# Fitting a minibinder to a Nif11 domain/cupin domain protein

A tyrosine ends a run of three aromatic residues in a loop of our target, a Nif11 domain/cupin domain protein. Facing it is a 78-residue minibinder. All structures and binding effects described here are computed, not measured.

Target sequence: MTANFFTDFPTDAQNGASETFETVVAQPNVRIERIISTGQSSPPNFWYCQAQSEWVMVVQGCAGLQFDEQDDVLILRTGDFVNIPAQRKHRVAWTDSSGPTIWLAVHYGNIEKKGVF

Starting binder: NNYFKNEEEMEEAVEEGYALFRRAENALIAYDQRNGETPLSQEVMERLQELQEMILRGEFPPEEMRRELEDLIRRLEQ

Modelled complex:
């Protein structure tokens, strides 16, 4: 069976108040997701900082991505991608509010197994 | 096979952590759209930053912290 990134959306995903996250692949060292945004942005003053690297592409739509060490907002349009290294602080400054933005996100890298107690 | 069993347990823990973090973030964003920033939303933001810092140090949040965050999320969702 094949699948398509532009179809088979969960109910309300294209007009919801919240982002939709769908796991496409989940393995210990790689996670692939479809993310649907409808105008959401990261919480004020919150910077994501992840243990894994994240390669992310805007498959449809438009978004602004911001890195802690840079003043400029990086604009991603359909087909644009960026690799976010592990522990690189970033946030989503904005996503297009006039229509859905569909992201393909690939989280990759080994997860340190510590403090399981 | 211990390797597969340990790998499966690690995968489940990572999946649960992602799900909790995303549920909290989504709830916070939706709540703030309706209410603006409140003491509750600020408390949730602080817990998300603490959780993220623990994960970066290679630590898994204790059960008490996970339950506290889940309770805060339920309050945001009301």
């Amino acid at each position: 069976m094949t699948a398509n990134f532009f179809t088979d959306f969960p109910t309300d995903a294209q007009n919801g108040a919240s982002e939709t996250f769908e796991t496409v692949v989940a393995q210990p060292n790689v996670r692939i997701e479809r993310i649907i945004s409808t105008g959401q942005s990261s919480p004020p003053n919150f910077w994501y900082c992840q243990a894994q690297s994240e390669w992310v592409m805007v498959v449809q739509g438009c978004a602004g991505l911001q890195f802690d060490e840079q003043d400029d907002v990086l604009i991603l349009r359909t087909g644009d991608f960026v690799n976010i290294p592990a522990q690189r602080k970033h946030r989503v400054a904005w996503t297009d509010s006039s229509g859905p933005t569909i992201w393909l996100a690939v989280h990759y890298g080994n997860i340190e197994k510590k403090g399981v107690f | 096979n211990n390797y597969f069993k340990n790998e499966e347990e690690m995968e489940e823990a990572v999946e649960e952590g992602y799900a909790l973090f995303r549920r909290a973030e989504n709830a916070l964003i939706a709540y703030d759209q309706r209410n603006g920033e409140t003491p509750l939303s600020q408390e949730v933001m602080e817990r998300l930053q603490e959780l993220q810092e623990m994960i970066l140090r290679g630590e898994f949040p204790p059960e008490e912290m996970r339950r506290e965050l889940e309770d805060l999320i339920r309050r945001l969702e009301q």

The binder's first helix spans the target's strands and neighbouring loops, while its second follows the target loop from Pro43 to Ala51, home to that tyrosine, Tyr48. Each round mutates the template, meaning the best binder so far, and is judged against it.

## Round 1: glutamate in place of Arg22, arginine in place of Gln49

Does this variant gain or lose affinity for the target?

Prediction: It loses a great deal.

In the template, Arg22 on the first helix lies against target Phe21 and forms a salt bridge with target Glu33, while Gln49 on the second touches target Phe46. The variant cannot be placed reliably. Glutamate would plausibly repel Glu33, although either mutation could be responsible.

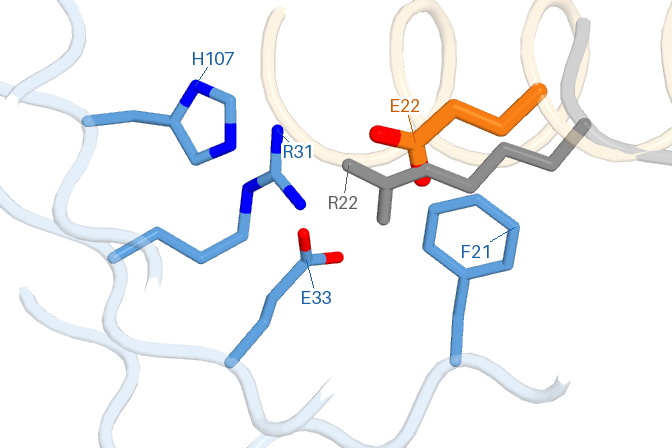
Glutamate (orange) in place of Arg22 (gray), with target Phe21, Arg31, Glu33 and His107 in blue. Each close-up shows one of several predicted models, with close polar atoms joined by dashes; the text follows the consensus of the predictions, so the two can differ.

## Round 2: aspartate in place of Glu11, methionine in place of Gln52

How do these mutations alter recognition of the target?

Prediction: Recognition worsens.

Binder Glu11 only grazes target Pro28, but Gln52, on the second helix, hydrogen-bonds to the backbone of target Trp47 and Cys49. Methionine lacks the amide for those bonds, a likely cause, though the variant's position is too uncertain to confirm it.

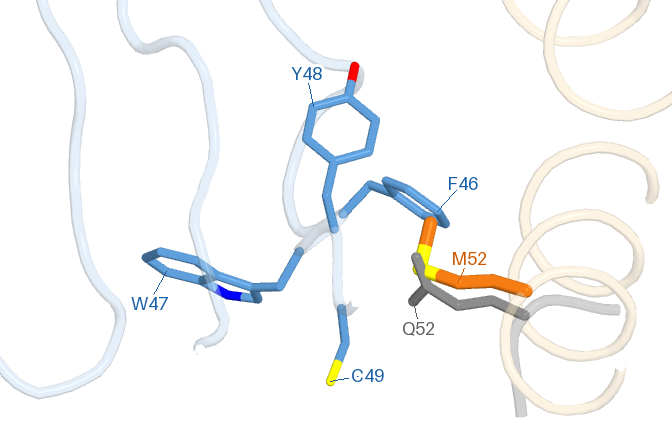
Methionine in place of Gln52, overlaid on the template's pose beside target Phe46, Trp47, Tyr48 and Cys49.

## Round 3: leucine in place of Glu25, tryptophan in place of Ile29

Does this pair strengthen or weaken the complex?

Prediction: It strengthens it greatly.

On the first helix, Glu25 hydrogen-bonds to target Tyr48 but sits near the like charge of target Glu19. Leucine removes that charge and nestles against target Pro43, Phe46 and Tyr48. Ile29 touches target Gln40 and Pro43, whereas tryptophan's broad ring covers Gly39, Gln40 and Ser41. Either mutation may help, and both enter the template.

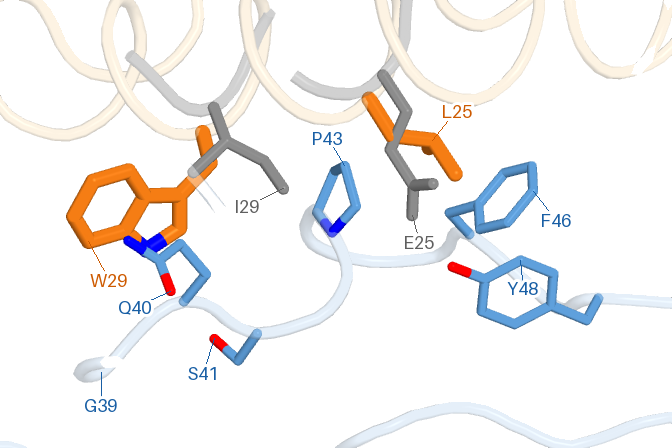
Leucine in place of Glu25 and tryptophan in place of Ile29, with target Gly39, Gln40, Ser41, Pro43, Phe46 and Tyr48.

## Round 4: threonine in place of Met45

Is this a better binder, a worse one, or an equivalent?

Prediction: A better binder.

Both side chains reach target Pro43 and Phe46 from the second helix, so local contacts do not explain the gain. It may be indirect: among other adjustments, binder Gln49 acquires a hydrogen bond to the backbone of target Trp47. Thr45 is carried forward.

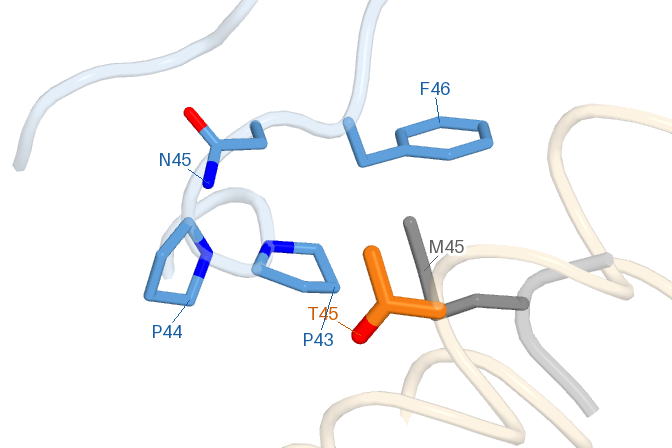
Threonine in place of Met45, with target Pro43, Pro44, Asn45 and Phe46.

## Round 5: aspartate in place of Glu11, tyrosine in place of Ile55

True or false: this variant binds less tightly than the template?

Prediction: False; binding is roughly equal.

Ile55, on the second helix, touches target Phe117, and tyrosine adds Gly115 and Val116. However, binder Phe60 loses its hold on that tail, and the shorter Asp11 scarcely reaches target Pro28. These changes may cancel, and the template stays.

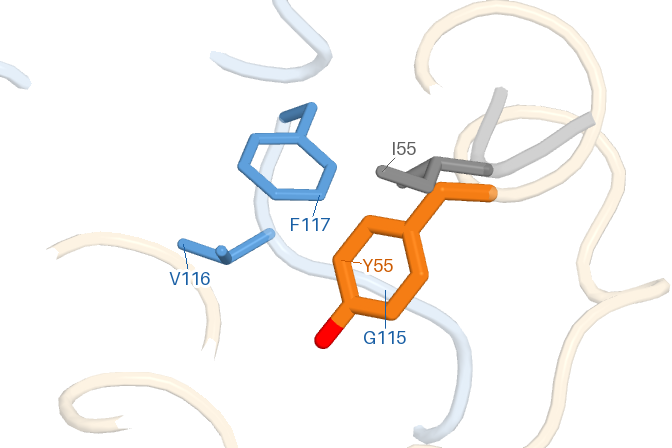
Tyrosine in place of Ile55, with target Gly115, Val116 and Phe117.

## Round 6: tryptophan in place of Glu15, threonine in place of Trp29

Is affinity gained or lost here?

Prediction: Much of it is lost.

On the first helix, Trp15 leans on target Arg31 and His107 but forfeits glutamate's salt bridge to Arg31. Thr29 keeps target Gln40 while losing Gly39, and the binder shifts. Both losses could contribute.

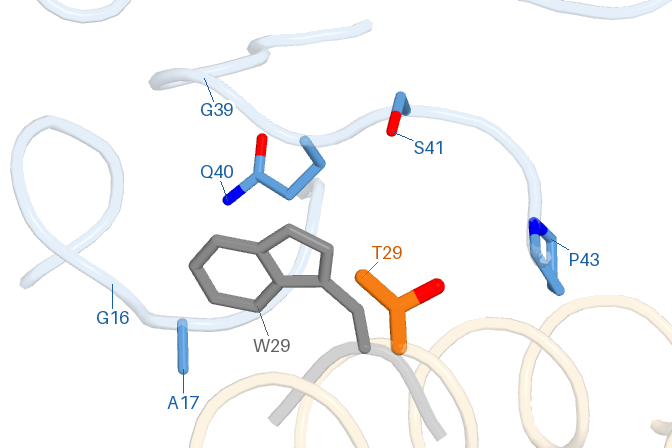
Threonine in place of Trp29, near target Gly39, Gln40, Ser41 and Pro43.

## Round 7: glutamine in place of Asn1, asparagine in place of Trp29

What happens to recognition of the target?

Prediction: It worsens sharply.

The binder's first residue hardly engages the target in either form, which points to position 29. Asparagine there hydrogen-bonds to the backbone of target Ser41 but gives up tryptophan's coverage of Gly39 and Gln40, apparently a poor exchange.

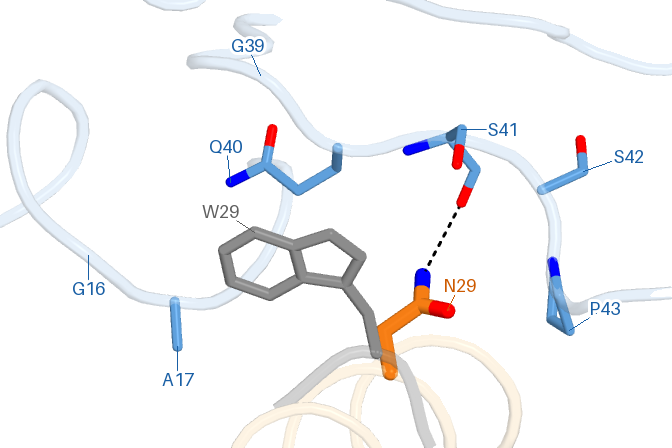
Asparagine in place of Trp29, near the target loop from Gly39 to Pro43.

## Round 8: arginine in place of Met10, lysine in place of Gly17

Do these mutations strengthen or weaken the complex?

Prediction: They do neither.

On the first helix, Met10 rests on target Lys113 and Val116, whereas arginine only brushes Ile111, Glu112 and Lys113. Binder position 17 skims the target's tail with or without a side chain. These peripheral contacts seem to matter little, and neither mutation is kept.

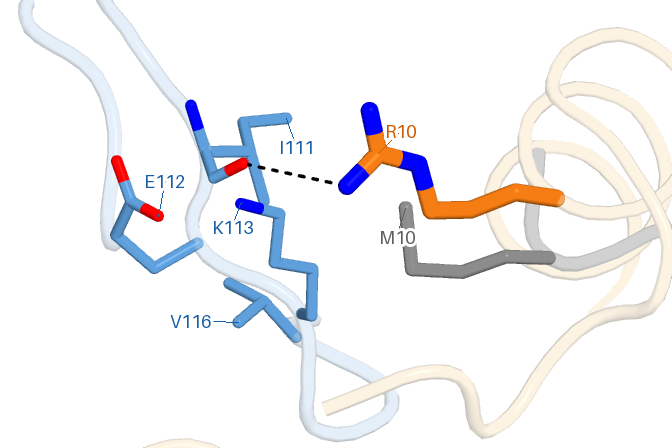
Arginine in place of Met10, with target Ile111, Glu112, Lys113 and Val116.

## Round 9: arginine in place of Glu11, alanine in place of Gly58

How would you rate this variant: better, worse or equivalent?

Prediction: Better.

Arg11 meets target Pro28 from the first helix, as glutamate does. In a binder loop, Ala58 loses glycine's faint contact with target Gly115. The binder shifts and releases target Val116 and Phe117, but the contacts offer no clear reason for the gain. Both mutations join the template.

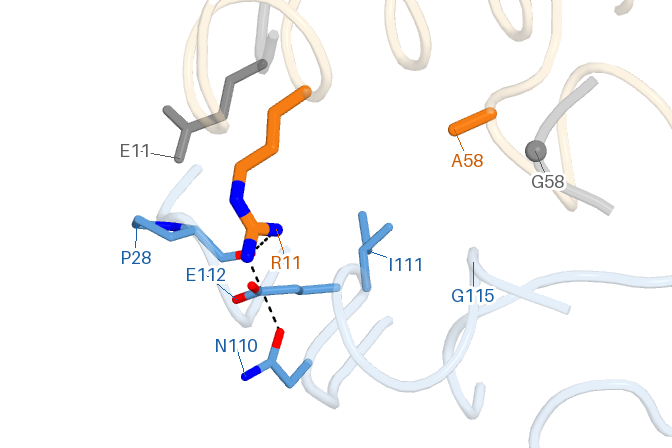
Arginine in place of Glu11 and alanine in place of Gly58, with target Pro28, Asn110, Ile111, Glu112 and Gly115.

## Round 10: glutamate in place of Leu25

True or false: this mutation loosens binding?

Prediction: True, and by a wide margin.

Glutamate regains its hydrogen bond to target Tyr48 but loses leucine's contacts with Pro43 and Phe46. This lone mutation isolates binder position 25 and suggests that these rings favor a nonpolar partner over a charge that is costly to bury.

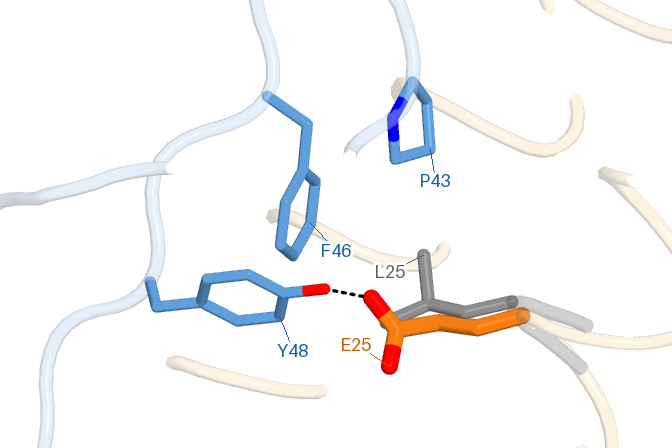
Glutamate in place of Leu25, with target Pro43, Phe46 and Tyr48.

## Round 11: phenylalanine in place of Gln52, methionine in place of Leu56

Does affinity rise or fall?

Prediction: It falls steeply.

Phe52 still touches target Tyr48 but cannot make glutamine's hydrogen bonds to the loop backbone. The binder docks differently: where Leu56 covers target Cys49, Gln50 and Ala51, Met56 contacts Arg31, Gln50 and His107. As in round 2, the missing amide is the likely cause.

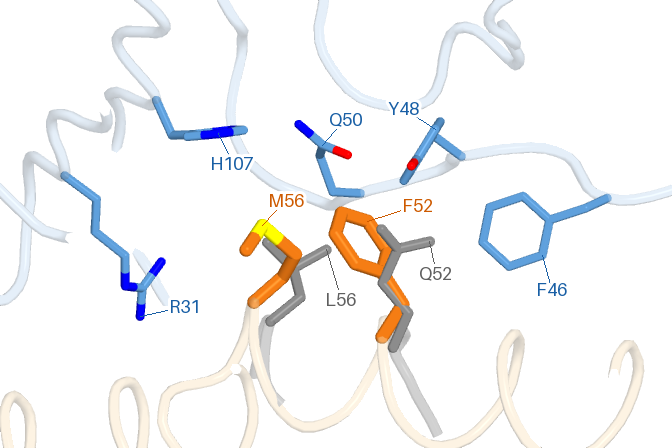
Phenylalanine in place of Gln52 and methionine in place of Leu56, with the template overlaid on the new pose near target Arg31, Tyr48, Gln50 and His107.

## Round 12: glutamine in place of Asn26

How does this mutation affect recognition?

Prediction: Recognition becomes far worse.

Asn26, on the first helix, fits against target Ser18 and Glu19 and hydrogen-bonds to the latter's backbone. Glutamine keeps that bond and adds one to the Glu19 side chain, yet loses Ser18, while binder Leu56 parts from target Cys49. The extra length may spoil a close fit.

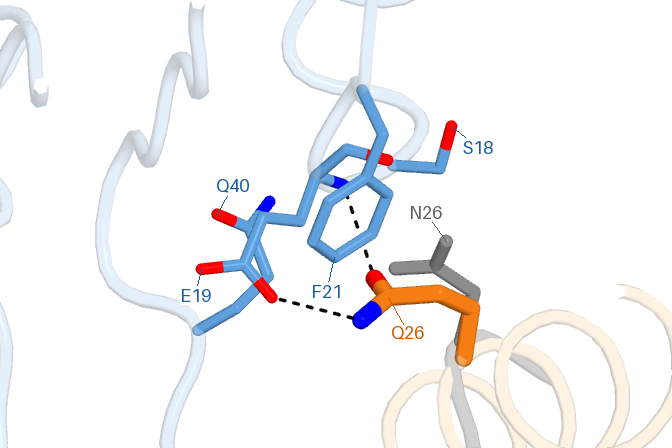
Glutamine in place of Asn26, with target Ser18, Glu19, Phe21 and Gln40.

## Round 13: asparagine in place of Leu56

Is the complex stronger or weaker?

Prediction: Neither, to any clear degree.

Near the end of the second helix, asparagine keeps leucine's contacts with target Gln50 and Ala51 and trades packing against Cys49 for hydrogen bonds to the backbone of Cys49 and Ala51. These may offset the loss of binder Glu15's salt bridge to target Arg31. The template retains leucine.

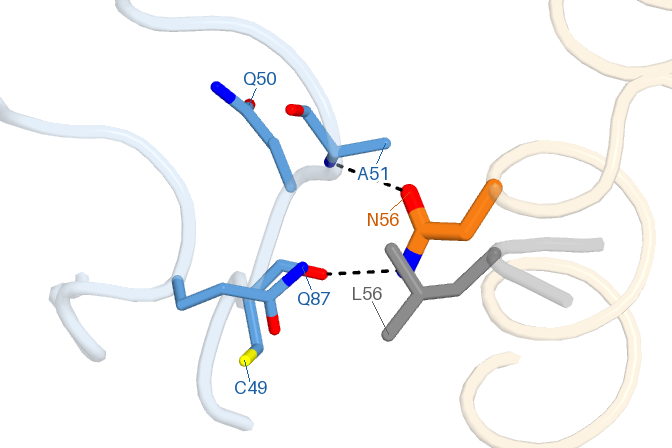
Asparagine in place of Leu56, with target Cys49, Gln50, Ala51 and Gln87.

## Round 14: lysine in place of Arg11, proline in place of Arg57

Is this binder better, worse or equivalent?

Prediction: Worse.

Lys11 loses arginine's contact with target Pro28. Arg57 has no stable target partner, whereas Pro57 makes a main-chain hydrogen bond with target Lys114. Proline may also distort the second helix's end, since neighbouring Leu56 leaves target Cys49 and Gln50. The mutations' effects cannot be separated.

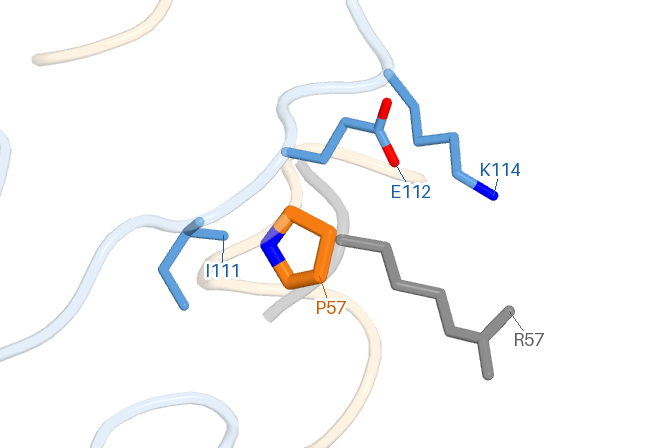
Proline in place of Arg57, with the template overlaid on the new pose near target Ile111, Glu112 and Lys114.

## Round 15: isoleucine in place of Arg11, methionine in place of Leu56

True or false: this variant holds the target less tightly?

Prediction: False; binding is about the same.

Ile11 makes fainter contact with target Pro28 than arginine does. Met56 preserves leucine's contacts and also reaches target Gln87. Its tolerance here further implicates Phe52 in round 11. The template is unchanged.

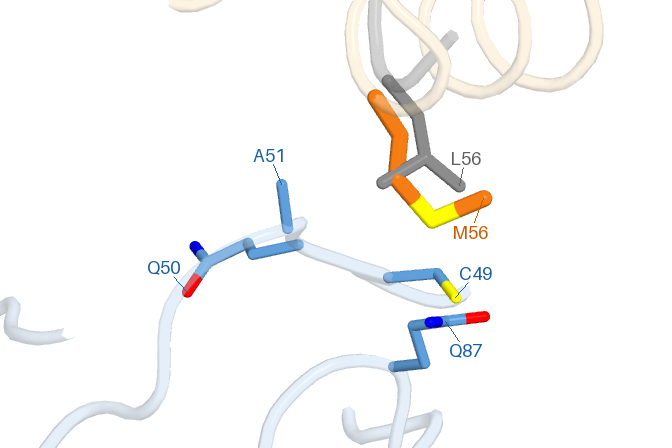
Methionine in place of Leu56, with target Cys49, Gln50, Ala51 and Gln87.

## Round 16: lysine in place of Trp29, tyrosine in place of Leu56

Does this variant gain or lose affinity?

Prediction: It loses heavily.

Lys29 forms a salt bridge with target Glu19 and a hydrogen bond with Tyr48, but abandons Gly39 and Gln40. Tyr56 hydrogen-bonds to target Gln87 while leaving Cys49 and Gln50, and the binder shifts. Losing tryptophan probably hurts, as in rounds 6 and 7, though tyrosine's bulk may too.

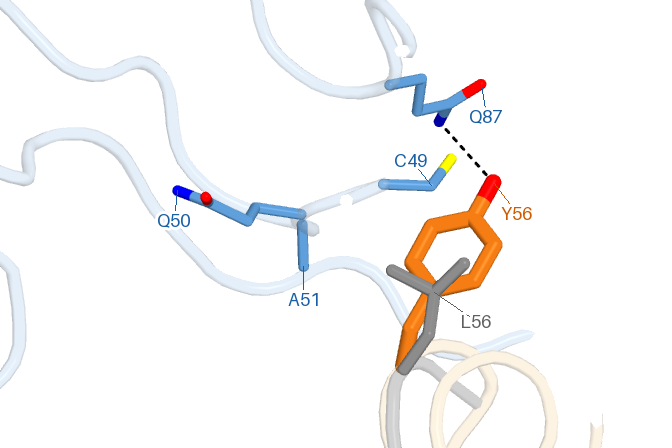
Tyrosine in place of Leu56, with target Cys49, Gln50, Ala51 and Gln87.

## What this target wants

The best design comes from round 9 and is predicted to bind far better than the start, with a confidently modelled interface. It carries Arg11, Leu25, Trp29, Thr45 and Ala58.

Final binder: NNYFKNEEEMREAVEEGYALFRRALNALWAYDQRNGETPLSQEVTERLQELQEMILRAEFPPEEMRRELEDLIRRLEQ

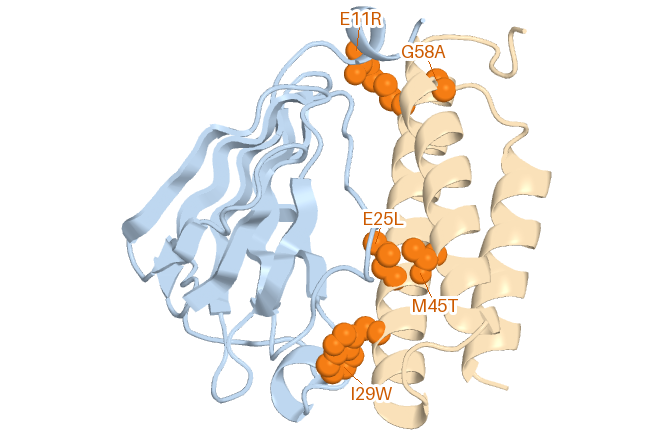
The final complex, with the target pale blue, the binder pale orange and side chains that differ from the start as orange spheres.

The predictions favor a nonpolar side chain such as leucine at binder position 25, against target Pro43, Phe46 and Tyr48, and asparagine's short amide at 26, beside target Ser18 and Glu19. Single mutations support both, as well as threonine over methionine at 45. Paired mutations suggest a broad aromatic ring at 29 over target Gly39 and Gln40, glutamine at 52 to bond with the target's loop backbone, and arginine at 22 opposite target Glu33.

Binder position 56 is more permissive, accepting leucine, methionine or asparagine, and reaching for the target's tail brings no clear benefit. The predictions disfavor glutamate at 25 and a longer amide at 26. With less certainty, they also argue against an acid at 22, small or charged residues at 29, nonpolar residues at 52 and proline at 57.